Exploring a minibinder's interface with an NYN domain protein

The surface this binder covers, on an NYN domain-containing protein from Microbacteriaceae, consists mainly of a helix with exposed hydrophobic side chains, a neighbouring strand and the adjoining loops. All structures and binding outcomes here are computational predictions, and none has been measured.

Target sequence: MNIRHINTANRELHLIDIENELGTGQVKSADISRFCTFYLEANNVPADAHIVVASSSSQNLLESAFGWPGARTVWLPGQDGADRALLQIAYEENVEKRYDKVVIASGDHIFAEAAEALQNLGVKVKVFARAVFVSVLLQSACNDIELYSAEDFSLAA

Starting binder, 86 residues: MAKKEFLSENGTATVKIISIKEIEEEFEADEVLSKEELIDFILDAVERIIKLGEDRVPNMEPIFRDDDGKVYIVTLEVIFKKKEEQ

Folding the sequences together gives this model.
Amino acid sequence: MNIRHINTANRELHLIDIENELGTGQVKSADISRFCTFYLEANNVPADAHIVVASSSSQNLLESAFGWPGARTVWLPGQDGADRALLQIAYEENVEKRYDKVVIASGDHIFAEAAEALQNLGVKVKVFARAVFVSVLLQSACNDIELYSAEDFSLAA
Amino acid sequence: MAKKEFLSENGTATVKIISIKEIEEEFEADEVLSKEELIDFILDAVERIIKLGEDRVPNMEPIFRDDDGKVYIVTLEVIFKKKEEQ
Repeated sequence: MNIRHINTANRELHLIDIENELGTGQVKSADISRFCTFYLEANNVPADAHIVVASSSSQNLLESAFGWPGARTVWLPGQDGADRALLQIAYEENVEKRYDKVVIASGDHIFAEAAEALQNLGVKVKVFARAVFVSVLLQSACNDIELYSAEDFSLAA
Repeated sequence: MAKKEFLSENGTATVKIISIKEIEEEFEADEVLSKEELIDFILDAVERIIKLGEDRVPNMEPIFRDDDGKVYIVTLEVIFKKKEEQ
């Protein structure tokens, strides 16, 4: 009988640019909830994973907090606010010392440098992005890329 | 940790301020919340959690500018405890 892995070494951080993943600057909790369900299954997210959902407005912050139960919700205003909020976490919160795996849920090229830096520090990095939006630069920077389509994520009710 | 309770017919919502951290980043005047807008944000979260009956919304990090112009990140949690029936 295998002993249940009470002391798991795999701690995962999920950095989610919800506006990029949903393809809109005005997100709704219902759509976020559907994406959350899709995301958690597609990435086999363990219950103890740390999940950060970032946005670029206080309205989207509120929608995210109610749409993604248990997530840390963050924001920065201005150009690329969601991206900058996630990058700040990646660079400033000792991620390489705290996590064995990081998932970047965005196709934006701005994450390429952070992905490469984390991998160079021994962190497993996965990119989970919509195929039509993923940058070539981000793909070249990360060894583990999963792309999905609008049909994979269907929000049609 | 500062907290405030809001009573409703179905239970009690509690807002907890987990932390407040001053930040040096400069923003345009209307890019972050005013103090009044932060209060409105919190009240909107309270009304929503009561309406939905959710137990908890942890770890929201709004940013606001206080009356003396300093900018803060506030970490908030909102908890809803239903009356005696769980």

At the outset, the binder's first helix lies against target Leu61, Leu62 and Phe66, while its third strand pairs with the target's strand at Thr73. A binder loop covers target Pro77. Each trial modifies the best design so far, called the parent.

Introduce Asn59 to Leu in the binder's third strand, and what you get is a large decline in predicted binding. Asn59 shares a backbone hydrogen bond with target Thr73, whereas the variant has no reliable pose. Leucine could in principle make the same bond, so this contact does not explain the decline. The starting design remains the parent.

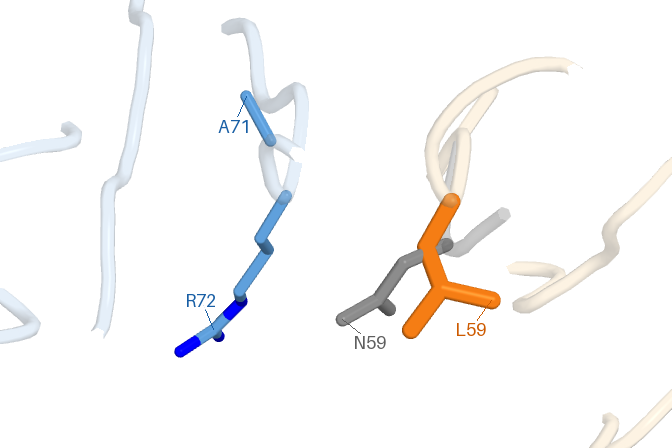
Asn59 to Leu on the parent's pose near target Ala71 and Arg72, with the old side chain gray, the new one orange and target residues blue. These views use one predicted model apiece and draw its polar contacts as dashes; some don't hold up in repeat predictions, and the text doesn't count them.

The next trial combines Arg48 to Thr, Met60 to Arg and Pro62 to Arg, and is classed as strongly affinity-reducing in the prediction. In the parent, Arg48 on the first helix hydrogen-bonds to target Ser29, forms a salt bridge with Glu63 and touches Leu62 and Phe66. Binder Met60 and Pro62 rest on target Ala65 and Leu61, respectively. The discarded variant cannot be placed confidently. Lost polar contacts and new charges on a hydrophobic surface are both plausible causes.

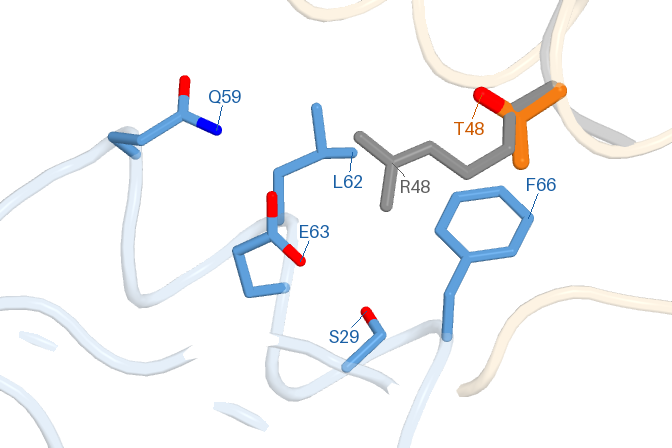
Arg48 to Thr on the parent's pose, near target Ser29, Leu62, Glu63 and Phe66.

As for Pro58 to Leu, in the third strand, the binder is predicted to bind far better. Proline makes no steady target contact, but leucine sits against target Ala65 and Phe66. Binder Val57 and Asn59 gain hydrogen bonds to the backbone of target Gly70, and binder Arg56 reaches target Pro69. Some contacts from the first helix to target Leu62 and Phe66 are lost. Leucine probably both covers hydrophobic surface and frees the strand from proline's constraint. This design becomes the parent.

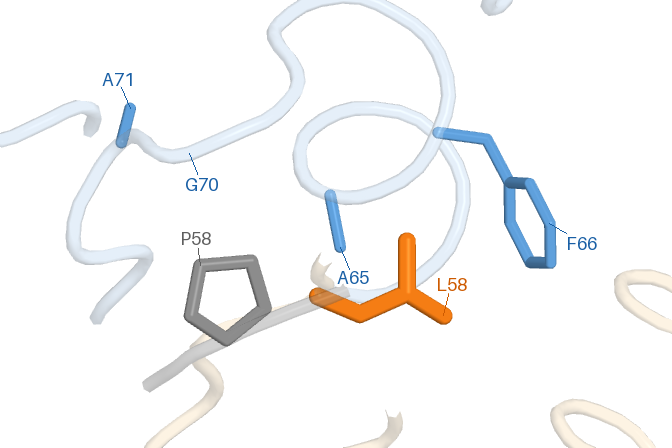
Pro58 to Leu beside target Ala65, Phe66, Gly70 and Ala71.

The binder is changed by Ile50 to Met in its first helix, with essentially no net effect on modelled binding. Neither side chain keeps contact with the target, which likely explains why this hydrophobic swap matters so little. The parent stays.

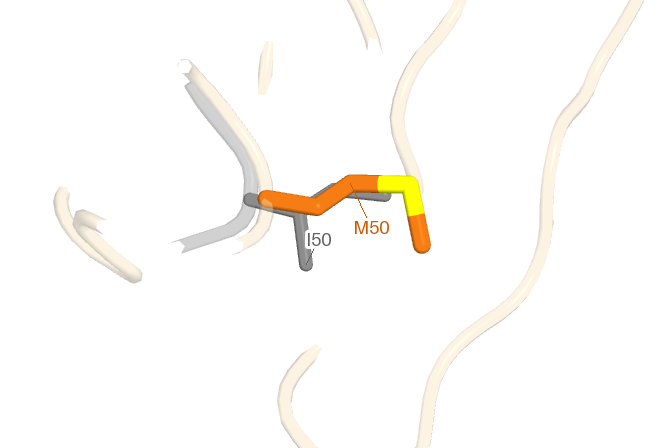
Ile50 to Met, with no target residue close enough to draw.

Arg56 to Glu in the binder's third strand is expected to lower affinity sharply. Arginine hydrogen-bonds to the backbone of target Phe66 and leans on Pro69, while the variant yields no dependable pose. A carboxylate may be poorly suited to nonpolar rings and backbone oxygens. Arg56 stays.

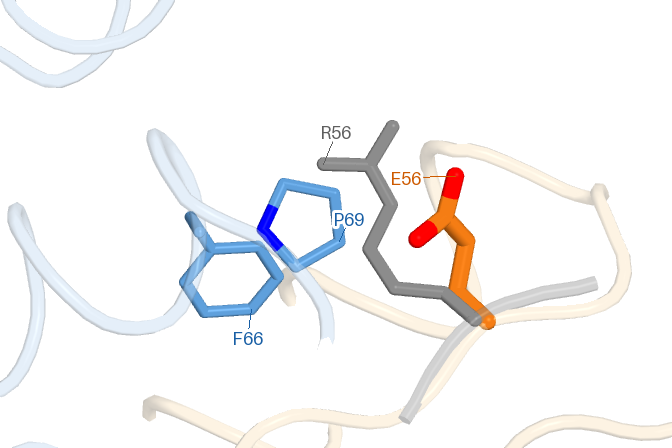
Arg56 to Glu on the parent's pose, beside target Phe66 and Pro69.

Introduce Arg48 to Phe and predicted binding falls steeply. No trustworthy pose emerges. Phenylalanine might pack against target Phe66 as arginine does, but it can reproduce neither the hydrogen bond to Ser29 nor the salt bridge with Glu63. This single replacement suggests that arginine's polar tip matters, and the parent is retained.

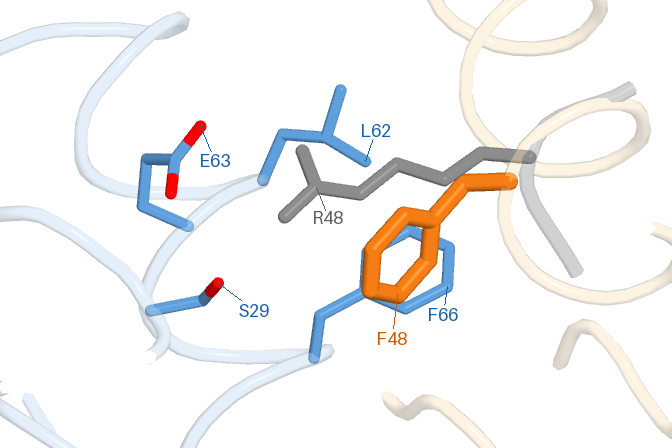
Arg48 to Phe on the parent's pose, near target Ser29, Leu62, Glu63 and Phe66.

The combination of Glu31 to Gln, Ala45 to Lys and Leu58 to Lys is predicted to be strongly affinity-reducing. In the parent, loop residue Glu31 touches target Pro77, helix residue Ala45 grazes target Leu62 and Phe66, and Leu58 covers target Ala65 and Phe66. The variant has no credible placement and is dropped. Two lysines facing a hydrophobic patch could be costly, though no single replacement can be blamed.

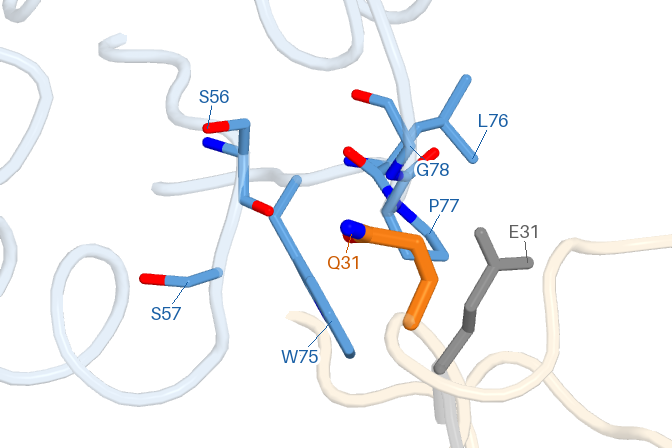
Glu31 to Gln on the parent's pose, near target Trp75, Leu76, Pro77 and Gly78.

With Arg48 to Tyr, the binder ends up binding far worse in the model. Tyrosine keeps contact with target Phe66 but loses the links to Ser29 and Glu63. The binder's two hydrogen bonds to target Gly70 also disappear. Ring packing apparently cannot compensate for arginine's polar interactions, so Arg48 remains.

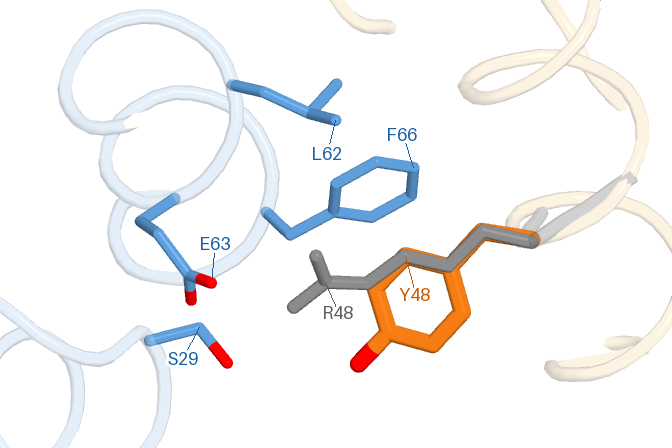
Arg48 to Tyr among target Ser29, Leu62, Glu63 and Phe66.

The binder is changed by Phe27 to Glu in a loop, and severe impairment of binding is predicted. Phenylalanine lies against target Leu76 and Pro77, whereas glutamate finds no steady partner. Binder Glu31 gains contacts with target Trp75 and Gly78, and binder Ile63 with target Leu76. However, the salt bridge from binder Glu25 to target Arg84 goes, as do both bonds to target Gly70. Removing a hydrophobic anchor seems to unsettle distant contacts. The replacement is dropped.

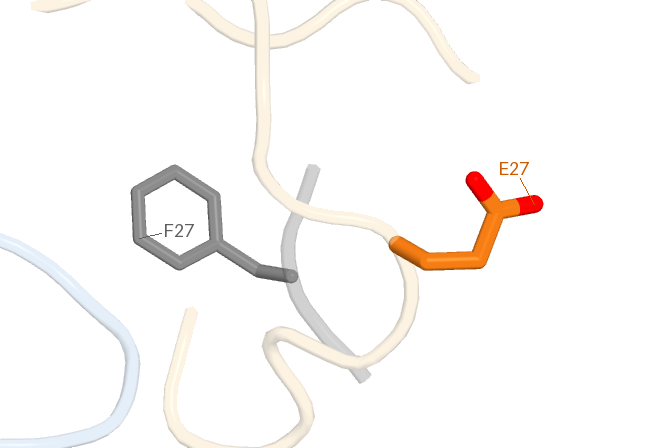
Phe27 to Glu, with the parent laid onto the new pose and no target residue close enough to draw.

Phe27 to Leu is expected to leave affinity about intact. Leucine gives up target Leu76 but still touches Pro77. Together with the glutamate result, this suggests that the position needs hydrophobic character more than an aromatic ring. The parent keeps Phe27.

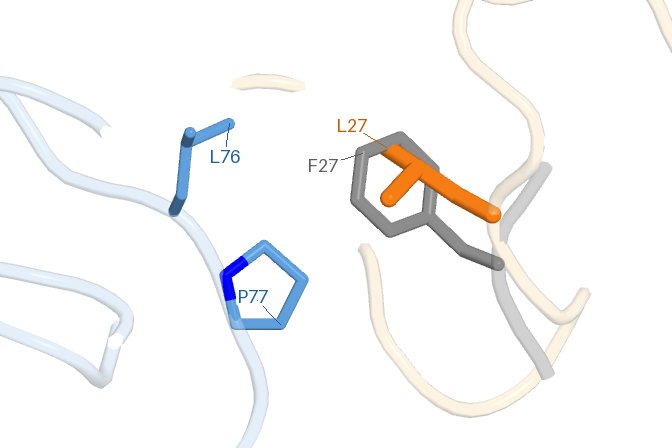
Phe27 to Leu beside target Leu76 and Pro77.

Introduce Ala45 to Phe, Leu58 to Tyr and Met60 to His together, and the result is a large drop in computed binding. All three positions face the target's helix, where the parent's Met60 now contacts Leu61, Leu62 and Ala65. The variant's pose is unresolved. Three rings may crowd a space suited to smaller or more flexible side chains, but their effects cannot be separated. None is carried forward.

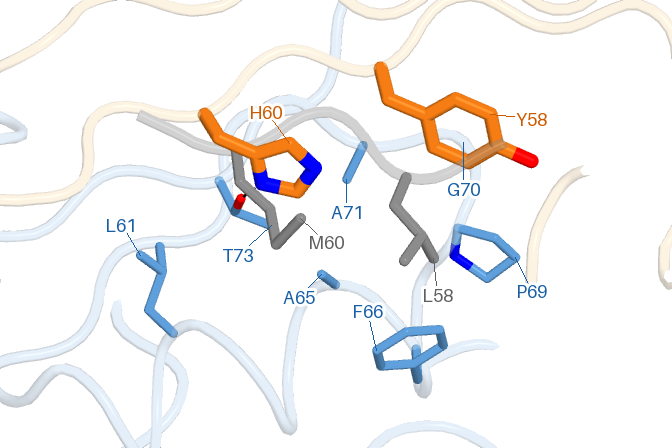
Met60 to His and Leu58 to Tyr near target Leu61, Ala65, Phe66 and Thr73.

Glu61 to Asp, in the third strand, is classed as strongly affinity-reducing by the prediction. Aspartate preserves the salt bridge with target Arg72, the contact with Val74 and the backbone hydrogen bonds with Thr73 and Trp75. Yet it no longer packs against Arg72, and the binder's bonds to target Gly70 vanish. The shorter side chain may pull the strand out of position to reach its partner. Glu61 stays.

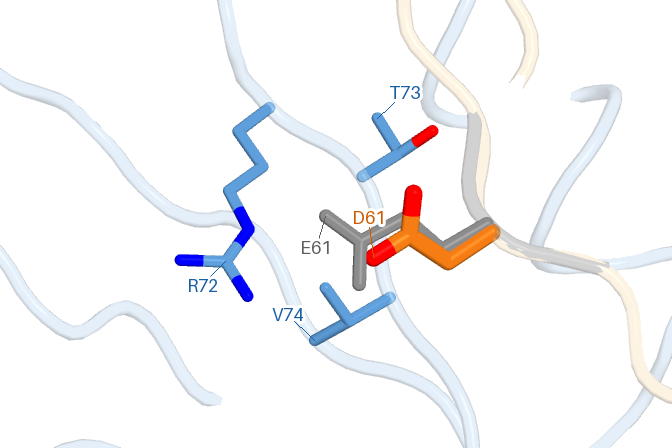
Glu61 to Asp beside target Arg72, Thr73 and Val74.

As for Arg56 to Leu, the binder is predicted to bind about as well as before. Leucine trades the hydrogen bond to target Phe66 for packing against that residue, and it still touches Pro69. Binder Leu52 also regains contact with target Phe66. Positive charge therefore seems dispensable here, and the glutamate result more likely reflects an unwelcome acid. The parent is unchanged.

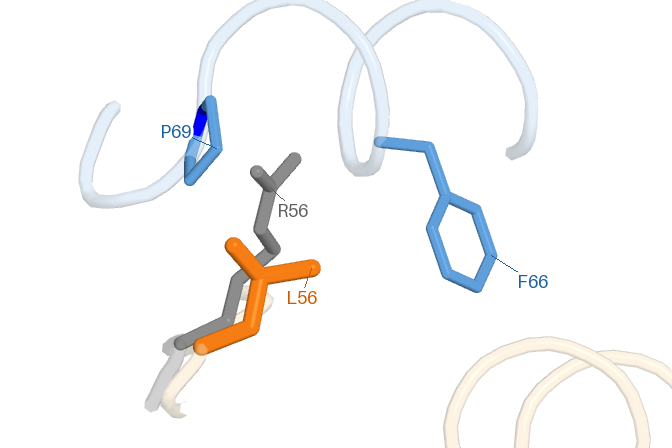
Arg56 to Leu beside target Phe66 and Pro69.

The binder is changed by Phe27 to Asn, Phe41 to Met and Leu58 to Phe, and modelled binding is heavily impaired. Three hydrophobic contacts are altered at once, including that of helix residue Phe41 with target Ser58, Leu61 and Leu62. No convincing pose results. A polar residue at binder position 27 is a reasonable suspect, given the earlier trials, but the other two may contribute. All are discarded.

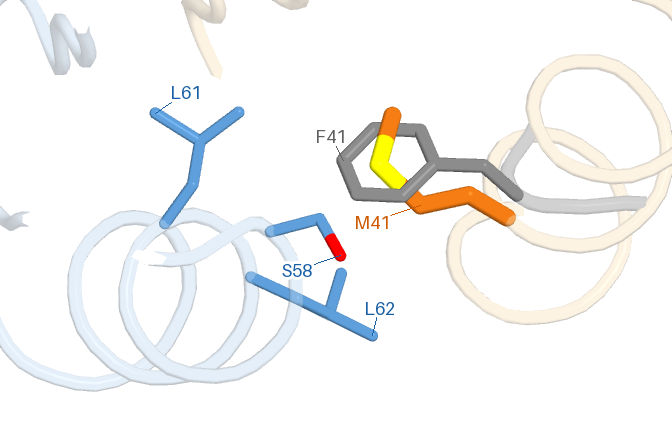
Phe41 to Met near target Ser58, Leu61 and Leu62.

Ala45 to Leu, Glu61 to Lys and Ile63 to Lys together are expected to lower affinity greatly. The variant's placement is uncertain, but lysine at binder position 61 would put a positive charge beside target Arg72. The other lysine replaces a fourth-strand residue resting on target Trp75, and leucine adds bulk near target Leu62 and Phe66. Any of these could hurt, and the parent stands.

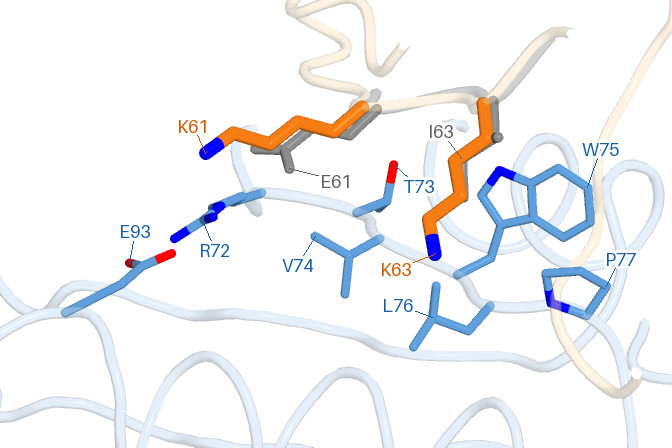
Glu61 to Lys and Ile63 to Lys on the parent's pose, near target Arg72, Val74 and Trp75.

Introduce Glu9 to Asp, Ile23 to Lys and Arg56 to Ile, and what you get is an improvement in predicted binding. Binder position 9 has no lasting target contact either way. In a loop, Lys23 hydrogen-bonds to target Gln88, where isoleucine had no partner. Ile56 exchanges arginine's hydrogen bond for packing on target Phe66 and keeps contact with Pro69. Binder Leu52 returns to target Phe66, binder Leu33 moves from target Ser58 to Trp75, and binder Glu61 loses its bond to target Trp75. The new hydrogen bond and packing may both help, but neither is tested alone. All three replacements are kept.

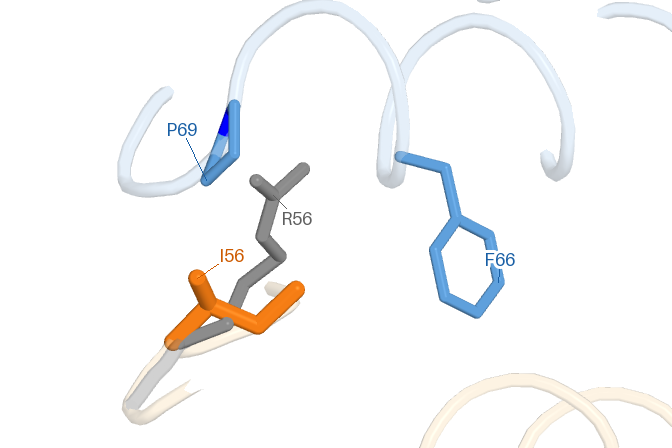
Arg56 to Ile beside target Phe66 and Pro69.

This last design is the best overall, with a confidently modelled interface and far better predicted binding than the start. It carries Glu9 to Asp, Ile23 to Lys, Arg56 to Ile and Pro58 to Leu.

Final binder: MAKKEFLSDNGTATVKIISIKEKEEEFEADEVLSKEELIDFILDAVERIIKLGEDIVLNMEPIFRDDDGKVYIVTLEVIFKKKEEQ

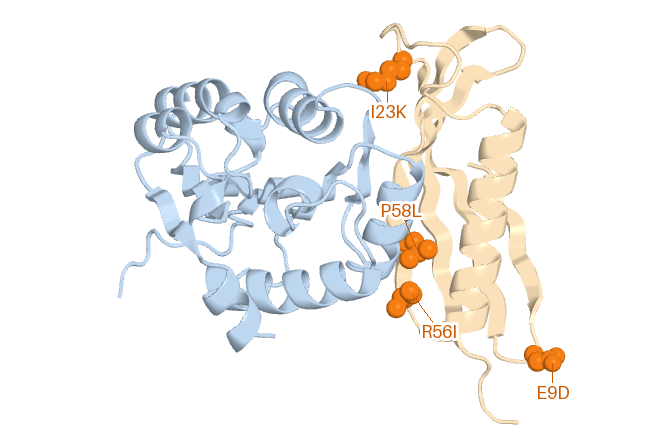
The final complex, with the target pale blue, the binder pale orange and side chains that differ from the start as orange spheres.

The predictions favor a binder that covers the target's helix with hydrophobic side chains and runs a strand along target Gly70 to Thr73. Leucine at binder position 58, against target Ala65 and Phe66, has the clearest support. Binder Phe41 and Met60 cover target Leu61 and Leu62, and binder Ile63 covers target Trp75, though these are varied only in combinations. Binder position 27 suits phenylalanine or leucine over target Pro77, and position 56 accepts arginine, leucine or isoleucine near target Pro69.

Among polar contacts, the predictions favor binder Arg48 for target Ser29 and Glu63, the full length of binder Glu61 for target Arg72, and Asn59 beside target Gly70. Binder Lys23 reaching target Gln88 is promising but less certain. They disfavor glutamate at binder positions 27 and 56, aromatic rings at 48, proline at 58, leucine at 59 and aspartate at 61. Combinations that put charge or extra bulk against the target's hydrophobic helix also fare poorly.